User: The target is a hemoglobin-like oxygen-binding protein from Gammaproteobacteria. Where does this 68-residue minibinder sit on it?

Target: MSRVNQKSAKSKPASLYEMIGGEQTTTALCQRFYDIMEQDPKAAELRAIHSQDLSTTRQKFLEFMTGWLGGPPLYEQKYGHPRLRARHLHVKVDELMISQWLYCMSRALEESVTDYQLRQVIWNNLQPLARHMKNH

Starting binder: LNLFQLIFVLQLHQLRLADPKSSPEERKEYIEAIIQTKKEMEKKPGEPENPWLQDAGDDGGGDNDIFL

Predicted starting complex, target first:
């Protein structure tokens, strides 16, 4: 009985998507992120570079974040590889835009994801993602 | 889970293991989770550690809406 792989039905690790609460929490997080962008004057410049109608933007972000967290790869299934930097080359993404994006995300995380350590992992990995978009 | 998402899970359990408030029973659980996560990562040779930072660059696809 020396070395038994501990293969309960859960021997594979749960995703962050599952750990934060799956579809319900991810939807709340993404919805809150854009609500903050629309409403908080601290994100006014970021809001201004987005389309007037955020309905498509909101849906794409939810689909992207679902897969990013380890849920179903909804964005990739519909659109292929996100190619985030290429898709942002036509807008000015400077340090101000990145800071406002991270501000909105930090508020949304704090309101939607109760576990501090889950918030920290998500936050730490979203920072290089946001900074990757910088083109000015 | 791809390699990137497994790295997320690894990072989480490493943070939990480092938390001074974790009990000995919780630490055992986190160590086991780290071991299992690393085993799953070994099944992913050749996967990028961060596929979302790999920018192909040359196909705008005519779709210029941003969502970040």
């Amino acid at each position: 009985m020396s070395r038994v792989n501990q293969k309960s039905a859960k021997s594979k690790p749960a995703s962050l998507y599952e750990m934060i609460g799956g579809e319900q929490t991810t939807t709340a997080l993404c919805q809150r992120f854009y609500d903050i962008m629309e409403q908080d004057p601290k994100a006014a410049e970021l809001r201004a570079i987005h389309s007037q109608d955020l309905s498509t933007t909101r849906q794409k972000f939810l689909e992207f974040m679902t897969g990013w967290l380890g849920g179903p790869p909804l964005y990739e299934q519909k659109y292929g590889h996100p190619r985030l930097r290429a898709r942002h080359l036509h807008v000015k993404v400077d340090e101000l835009m990145i800071s406002q994006w991270l501000y909105c995300m930090s508020r949304a995380l704090e309101e939607s994801v109760t576990d501090y350590q889950l918030r920290q992992v998500i936050w730490n990995n979203l920072q290089p993602l946001a900074r990757h978009m910088k083109n000015h | 889970l791809n390699l990137f998402q497994l790295i997320f899970v690894l990072q989480l359990h490493q943070l939990r293991l480092a938390d001074p408030k974790s009990s000995p029973e919780e630490r055992k659980e986190y160590i086991e989770a780290i071991i299992q996560t690393k085993k799953e990562m070994e099944k992913k040779p050749g996967e990028p550690e961060n596929p979302w930072l790999q920018d192909a660059g040359d196909d705008g696809g005519g779709d210029n809406d941003i969502f970040l």

Advisor: The binder's first helix lies against a largely nonpolar patch around target Leu16, Trp68 and Val121. Its long tail passes target His81 and Arg85 and ends in a pocket lined by target Phe61, Leu84 and His88. All structures and binding effects described here are predicted, not measured.

User: The first round is W52Y. Binder Trp52, in the tail, rests against target Phe64, Trp68 and Pro82 and hydrogen-bonds to Glu76. Is this substitution favourable for binding?

Advisor: Yes, it is predicted to be favourable, and it becomes the running best. Tyrosine keeps the nonpolar contacts without the bond to Glu76, suggesting that a smaller aromatic ring is enough here.

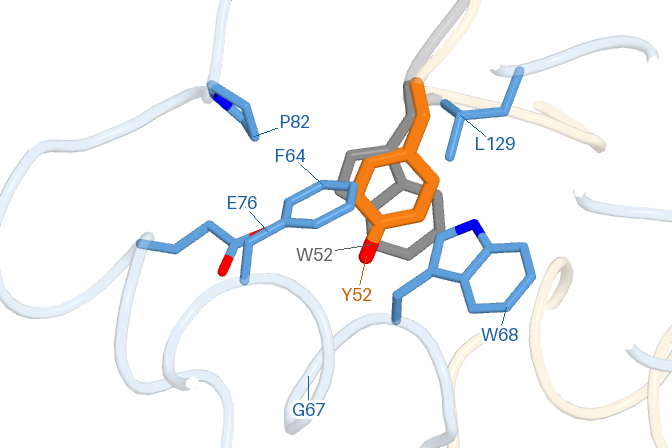
W52Y is shown with the old side chain gray, the new one orange, and target residues including Phe64, Trp68 and Glu76 blue. In every panel, a dashed line is a polar contact in that particular model; the text follows the consensus of the predictions, so the two can differ.

User: Binder Leu68 ends the tail among target Phe61, Leu84, His88, Trp101 and Met133, its backbone bonded to His50. How does L68S change binding?

Advisor: It leaves predicted binding about as is, so leucine stays. Serine only grazes target His50, Thr57 and Val91, and its binder neighbours lose contacts too. These losses leave the unchanged outcome unexplained.

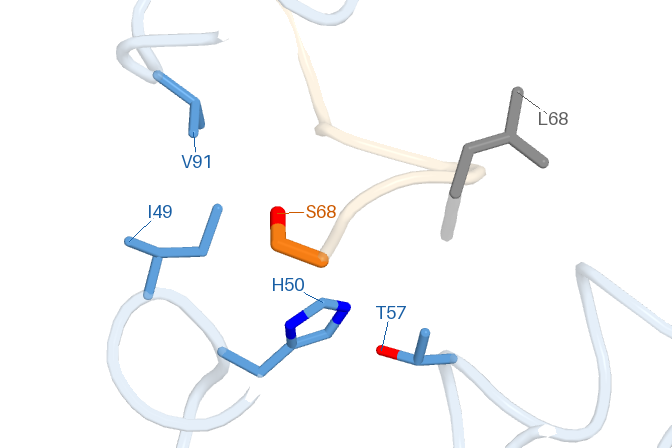
L68S is shown near target His50, Thr57 and Val91, with the old binder laid onto the new pose.

User: Binder Ala56, in the tail, just brushes target His81 and Arg83. Is A56Y predicted to bind less well than the running best?

Advisor: No, comparable binding is expected, and alanine stays. Tyrosine settles against target His81, apparently to little benefit.

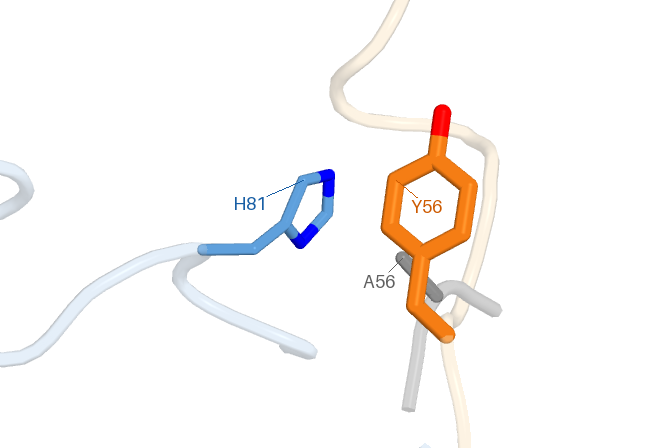
A56Y is shown beside target His81.

User: Binder Phe8, on the first helix, contacts target Leu16, Trp68, Leu69, Val121, Ile122 and Asn125. Up, down or flat: how does F8M affect binding?

Advisor: Up, by a large predicted margin, so F8M joins W52Y in the running best. Methionine keeps target Leu16, Trp68 and Asn125, while binder Gln11, Leu12 and Leu53 pick up target Val121, Leu16 and Leu129, respectively. A flexible chain may let the surrounding interface settle better than a rigid ring does.

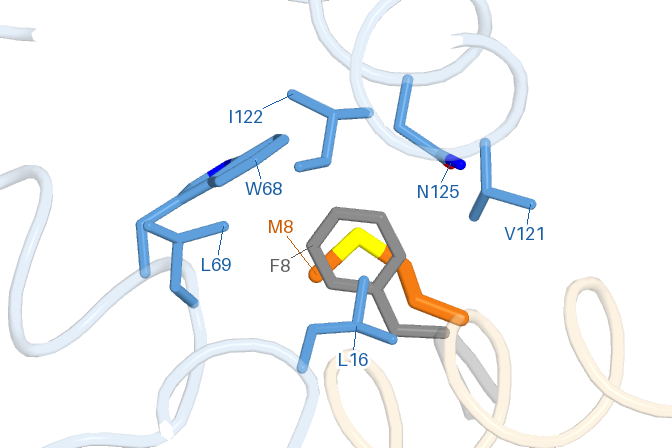
F8M is shown among target Leu16, Trp68, Val121 and Asn125.

User: Binder Gln5, on the same helix, hydrogen-bonds to the backbone of target Gly67 and touches Gly70. Is Q5N favourable?

Advisor: It is predicted to be neutral and is not kept. Asparagine still touches target Gly70 and bonds to the backbone of Trp68 instead, probably an even trade.

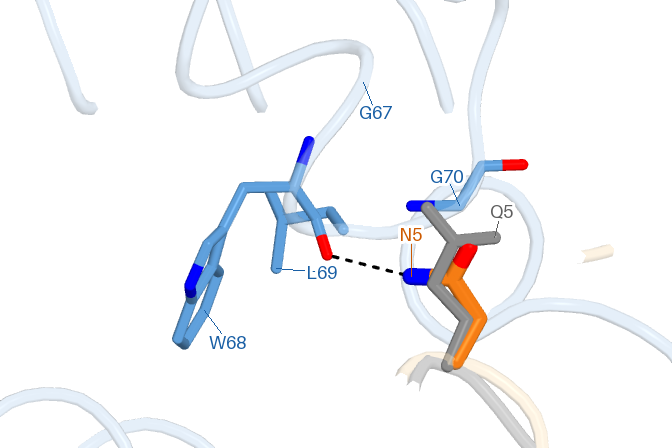
Q5N is shown with target Gly67, Trp68 and Gly70.

User: Further along, binder Arg16 forms a salt bridge with target Asp115 and leans on Gln117. What does R16L do to binding?

Advisor: Modelled binding stays much the same, so arginine remains. Leucine keeps target Gln117 but gives up the bridge. Gains elsewhere, including a bridge from binder Asp58 to target Arg83, may compensate.

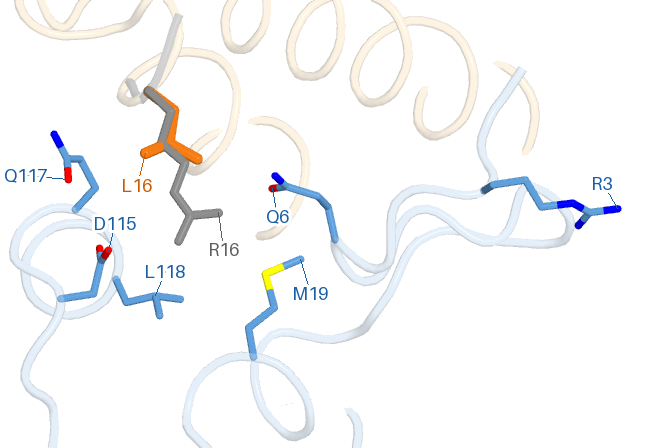
R16L is shown with target Asp115, Gln117 and Leu118.

User: Binder Phe4, early in the first helix, lies against target Trp68 and Asn125. Would F4W be expected to bind less well than the running best?

Advisor: Yes, the predictions show weaker binding, and phenylalanine stays. Tryptophan touches the same residues, so the contacts do not explain the drop. Its larger ring may fit less comfortably.

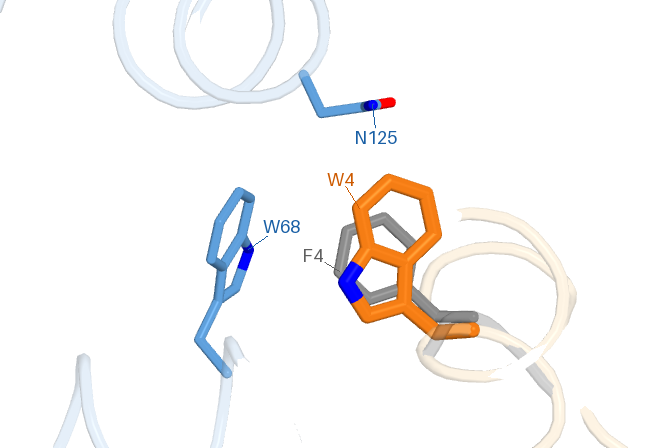
F4W is shown against target Trp68 and Asn125.

User: In the pocket, binder Phe67 contacts target Thr57, Lys60, Phe61, Phe64, Tyr75 and Leu84, with a backbone hydrogen bond to Tyr34. Does F67M send binding up, down or flat?

Advisor: Flat, by prediction, so the running best stands. Methionine retains the backbone bond but trades the ring's contacts for target His50. Why that costs so little is unclear.

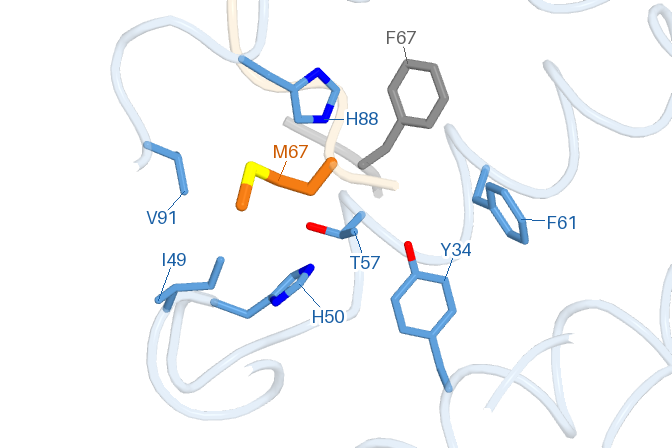
F67M is shown with target Tyr34, His50 and Phe61.

User: Binder Glu40, on the second helix, touches target Pro13. Is E40L a favourable change?

Advisor: It is computed to be neither favourable nor harmful, and is set aside. Leucine also touches Pro13, so that contact seems not to need a charge.

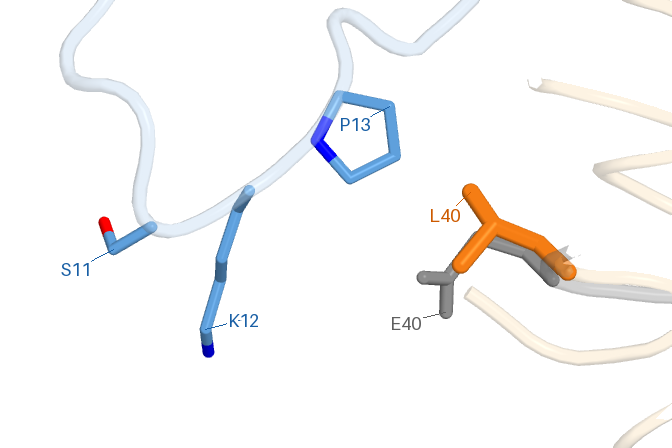
E40L is shown beside target Ser11, Lys12 and Pro13.

User: Binder Glu29, also on the second helix, has no lasting contact with the target. Briefly, how does E29F change binding?

Advisor: It leaves predicted binding about as is, and glutamate stays. The ring reaches target Val4, Lys7 and Ala9, near a chain end that may be too mobile to offer much grip.

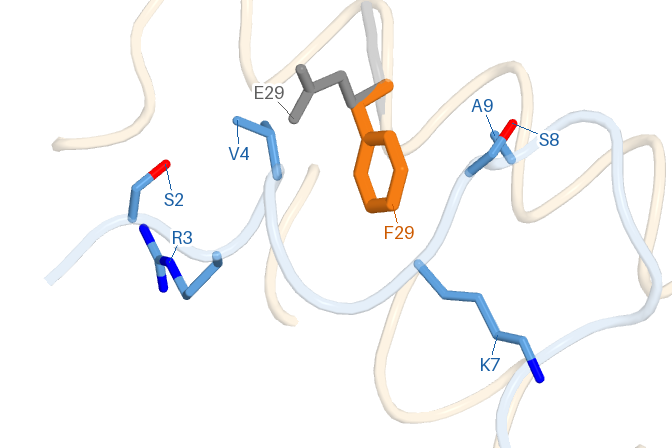
E29F is shown with target Val4, Lys7 and Ala9.

User: Binder Val9, on the first helix, meets target Ser15 and Leu16. Is V9L predicted to give weaker binding?

Advisor: No, similar binding is expected, so valine remains. Leucine additionally reaches target Pro13, Ala14 and Met19. Losses in the tail, including the salt bridge from binder Asp63 to target Lys60, may offset this.

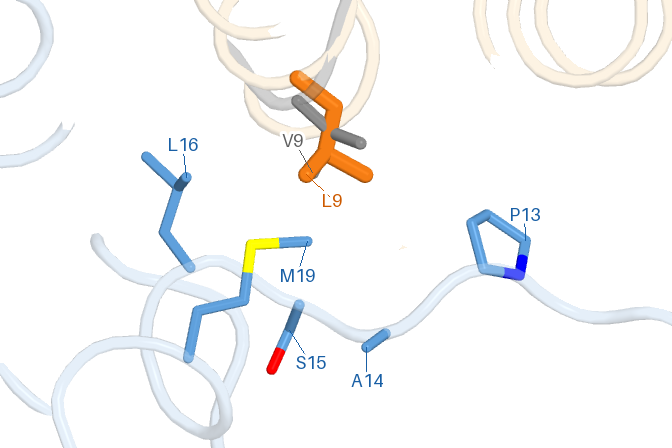
V9L is shown with target Pro13, Leu16 and Met19.

User: This round pairs L1M with D55E. Binder Leu1 touches target Ser15 and Gly70, while binder Asp55, in the tail, rests on target Arg85. Up, down or flat?

Advisor: Up in the predictions, and both substitutions enter the running best. Binder Met1 touches target Pro13 and Ser15. Binder Glu55 lies against target Arg83 and Arg85, hydrogen-bonding to His132 and the backbone of Leu84, Arg85 and Ala86. Glutamate's extra reach plausibly helps, but neither substitution appears alone, so the credit belongs to the pair.

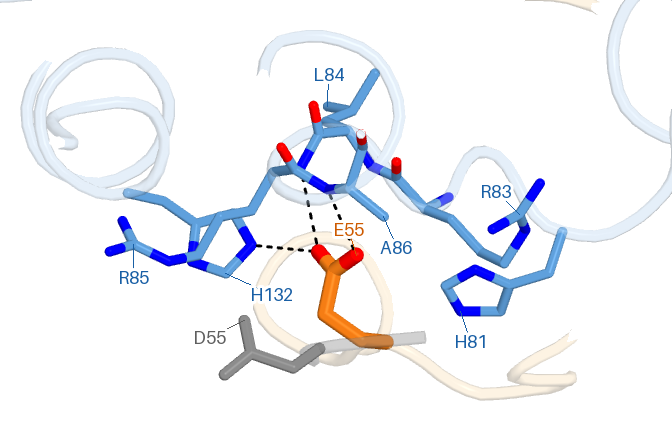
D55E is shown with target Arg83, Leu84, Arg85, Ala86 and His132.

User: Binder Phe67 holds the same pocket contacts, its backbone now bonded to target His88 as well as Tyr34. Is F67V favourable?

Advisor: The prediction is neutral, and phenylalanine stays. Valine keeps target Phe64, Tyr75 and Leu84 and the bond to His88. Together with F67M, this suggests that the position does not require a ring.

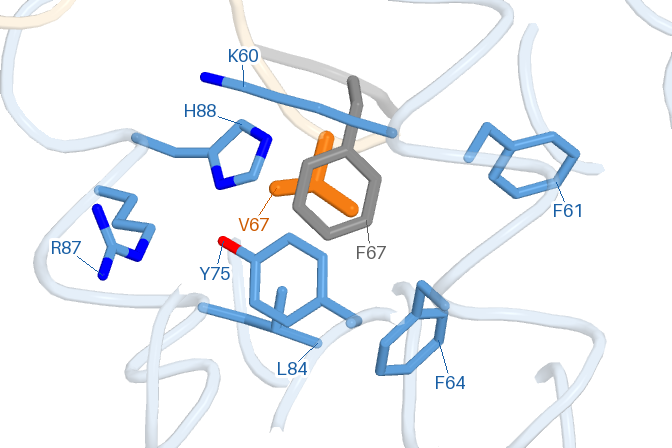
F67V is shown among target Phe64, Tyr75, Leu84 and His88.

User: Binder Glu32, on the second helix, has no stable partner on the target. How does E32L alter binding?

Advisor: Computed binding is essentially unchanged, and the substitution is dropped. Leucine finds no partner either, which is the likely reason.

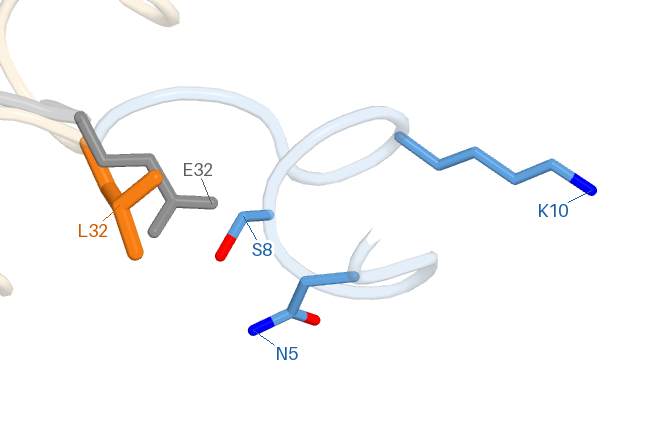
E32L is shown with target Asn5, Ser8 and Lys10.

User: Binder Asp63, in the tail, forms a salt bridge with target Lys60. Would D63Q be expected to bind less well?

Advisor: No, comparable binding is predicted, and aspartate remains. Glutamine loses the bridge, but its backbone hydrogen-bonds to target Arg87, perhaps making up the difference.

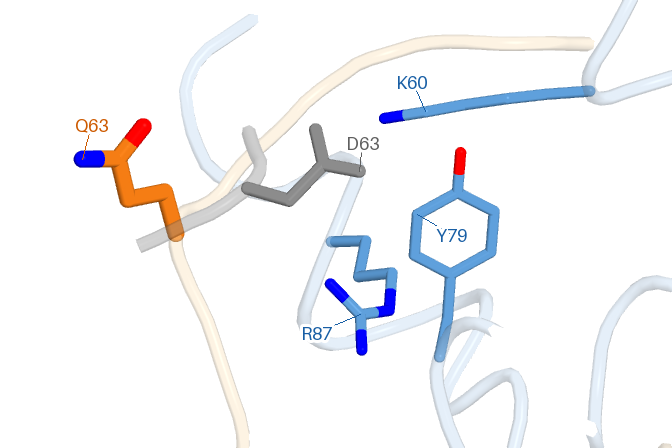
D63Q is shown with target Lys60, Tyr79 and Arg87.

User: Binder Ala56 now rests against target His81. Is binding up, down or flat with A56D?

Advisor: Flat, as modelled, so it is not adopted. Aspartate makes no persistent target contact, suggesting that touching His81 from here matters little.

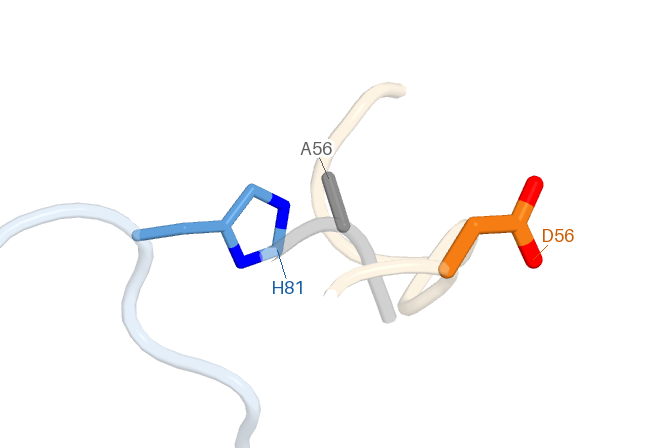
A56D is shown with target His81.

User: Is A56V favourable, replacing that same alanine beside target His81?

Advisor: It is predicted to be neutral, and alanine stays. Valine keeps the His81 contact, and binder Asp63 gains a salt bridge to target Arg87, without evident benefit.

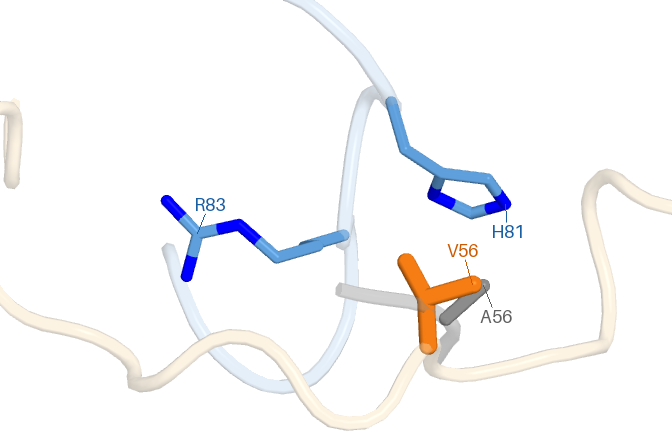
A56V is shown near target His81 and Arg83.

User: How does binding change with A56P, again at the alanine touching target His81?

Advisor: Predicted binding holds level, so the running best is unchanged. Proline contacts target His81 and Arg83. With such different side chains tolerated, this position probably contributes little.

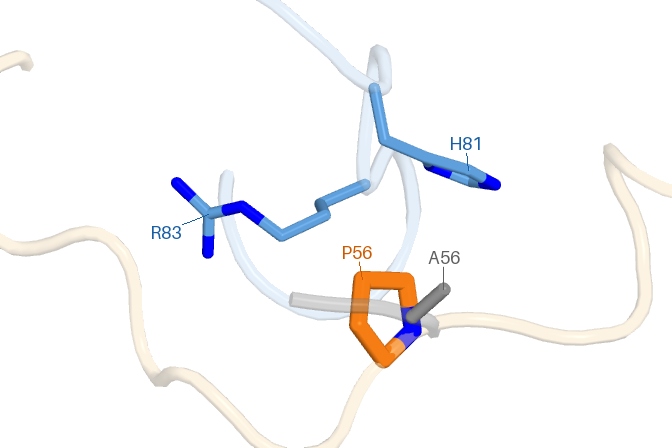
A56P is shown beside target His81 and Arg83.

User: Binder Glu40 still touches target Pro13. Is E40R predicted to bind less well than the running best?

Advisor: No, comparable binding is expected, and glutamate stays. Arginine touches Pro13 as glutamate and leucine do, so the contact probably relies on the side chain's carbon atoms, whatever its charge.

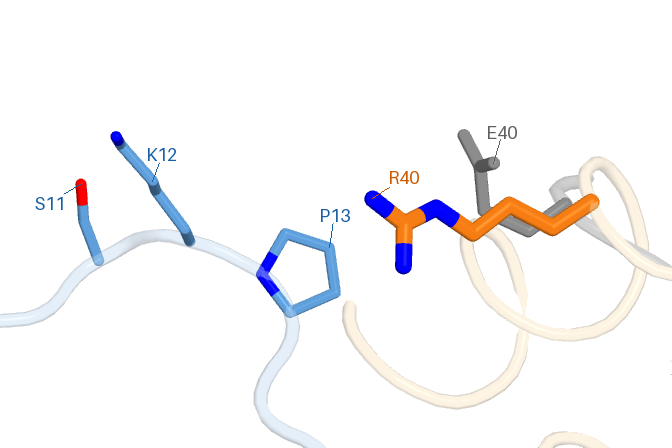
E40R is shown with target Ser11, Lys12 and Pro13.

User: Which design is best overall?

Advisor: The one carrying L1M, F8M, W52Y and D55E. It is predicted to bind far better than the start, and its interface is modelled with confidence.

Final binder: MNLFQLIMVLQLHQLRLADPKSSPEERKEYIEAIIQTKKEMEKKPGEPENPYLQEAGDDGGGDNDIFL

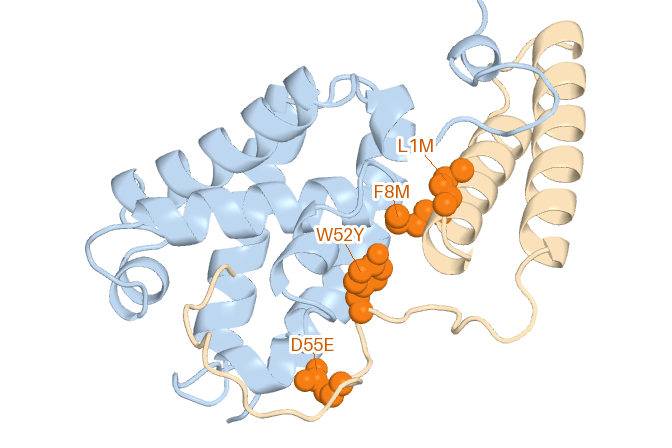
The final complex is shown with the target pale blue, the binder pale orange, and side chains that differ from the start as orange spheres.

User: What does this target want from a binder?

Advisor: On the first helix, the predictions favour a nonpolar face without excess bulk. Against target Trp68 and Asn125, that means methionine over phenylalanine at binder position 8, and phenylalanine over tryptophan at 4. Binder Leu12 completes this face, flanked by polar contacts from Gln5, Gln11 and Arg16.

In the tail, they favour tyrosine at binder position 52 against target Phe64 and Trp68. They also favour glutamate at 55, reaching the backbone around target Arg85, when paired with methionine at binder position 1. Binder Ile66, Phe67 and Leu68 occupy the pocket, although smaller residues are tolerated at either 67 or 68.

The main things to avoid are the bulkier rings at binder positions 4, 8 and 52. Extra contacts from binder positions 9, 29 or 56 bring no predicted gain, so how well a side chain fits appears to matter more than how much it touches.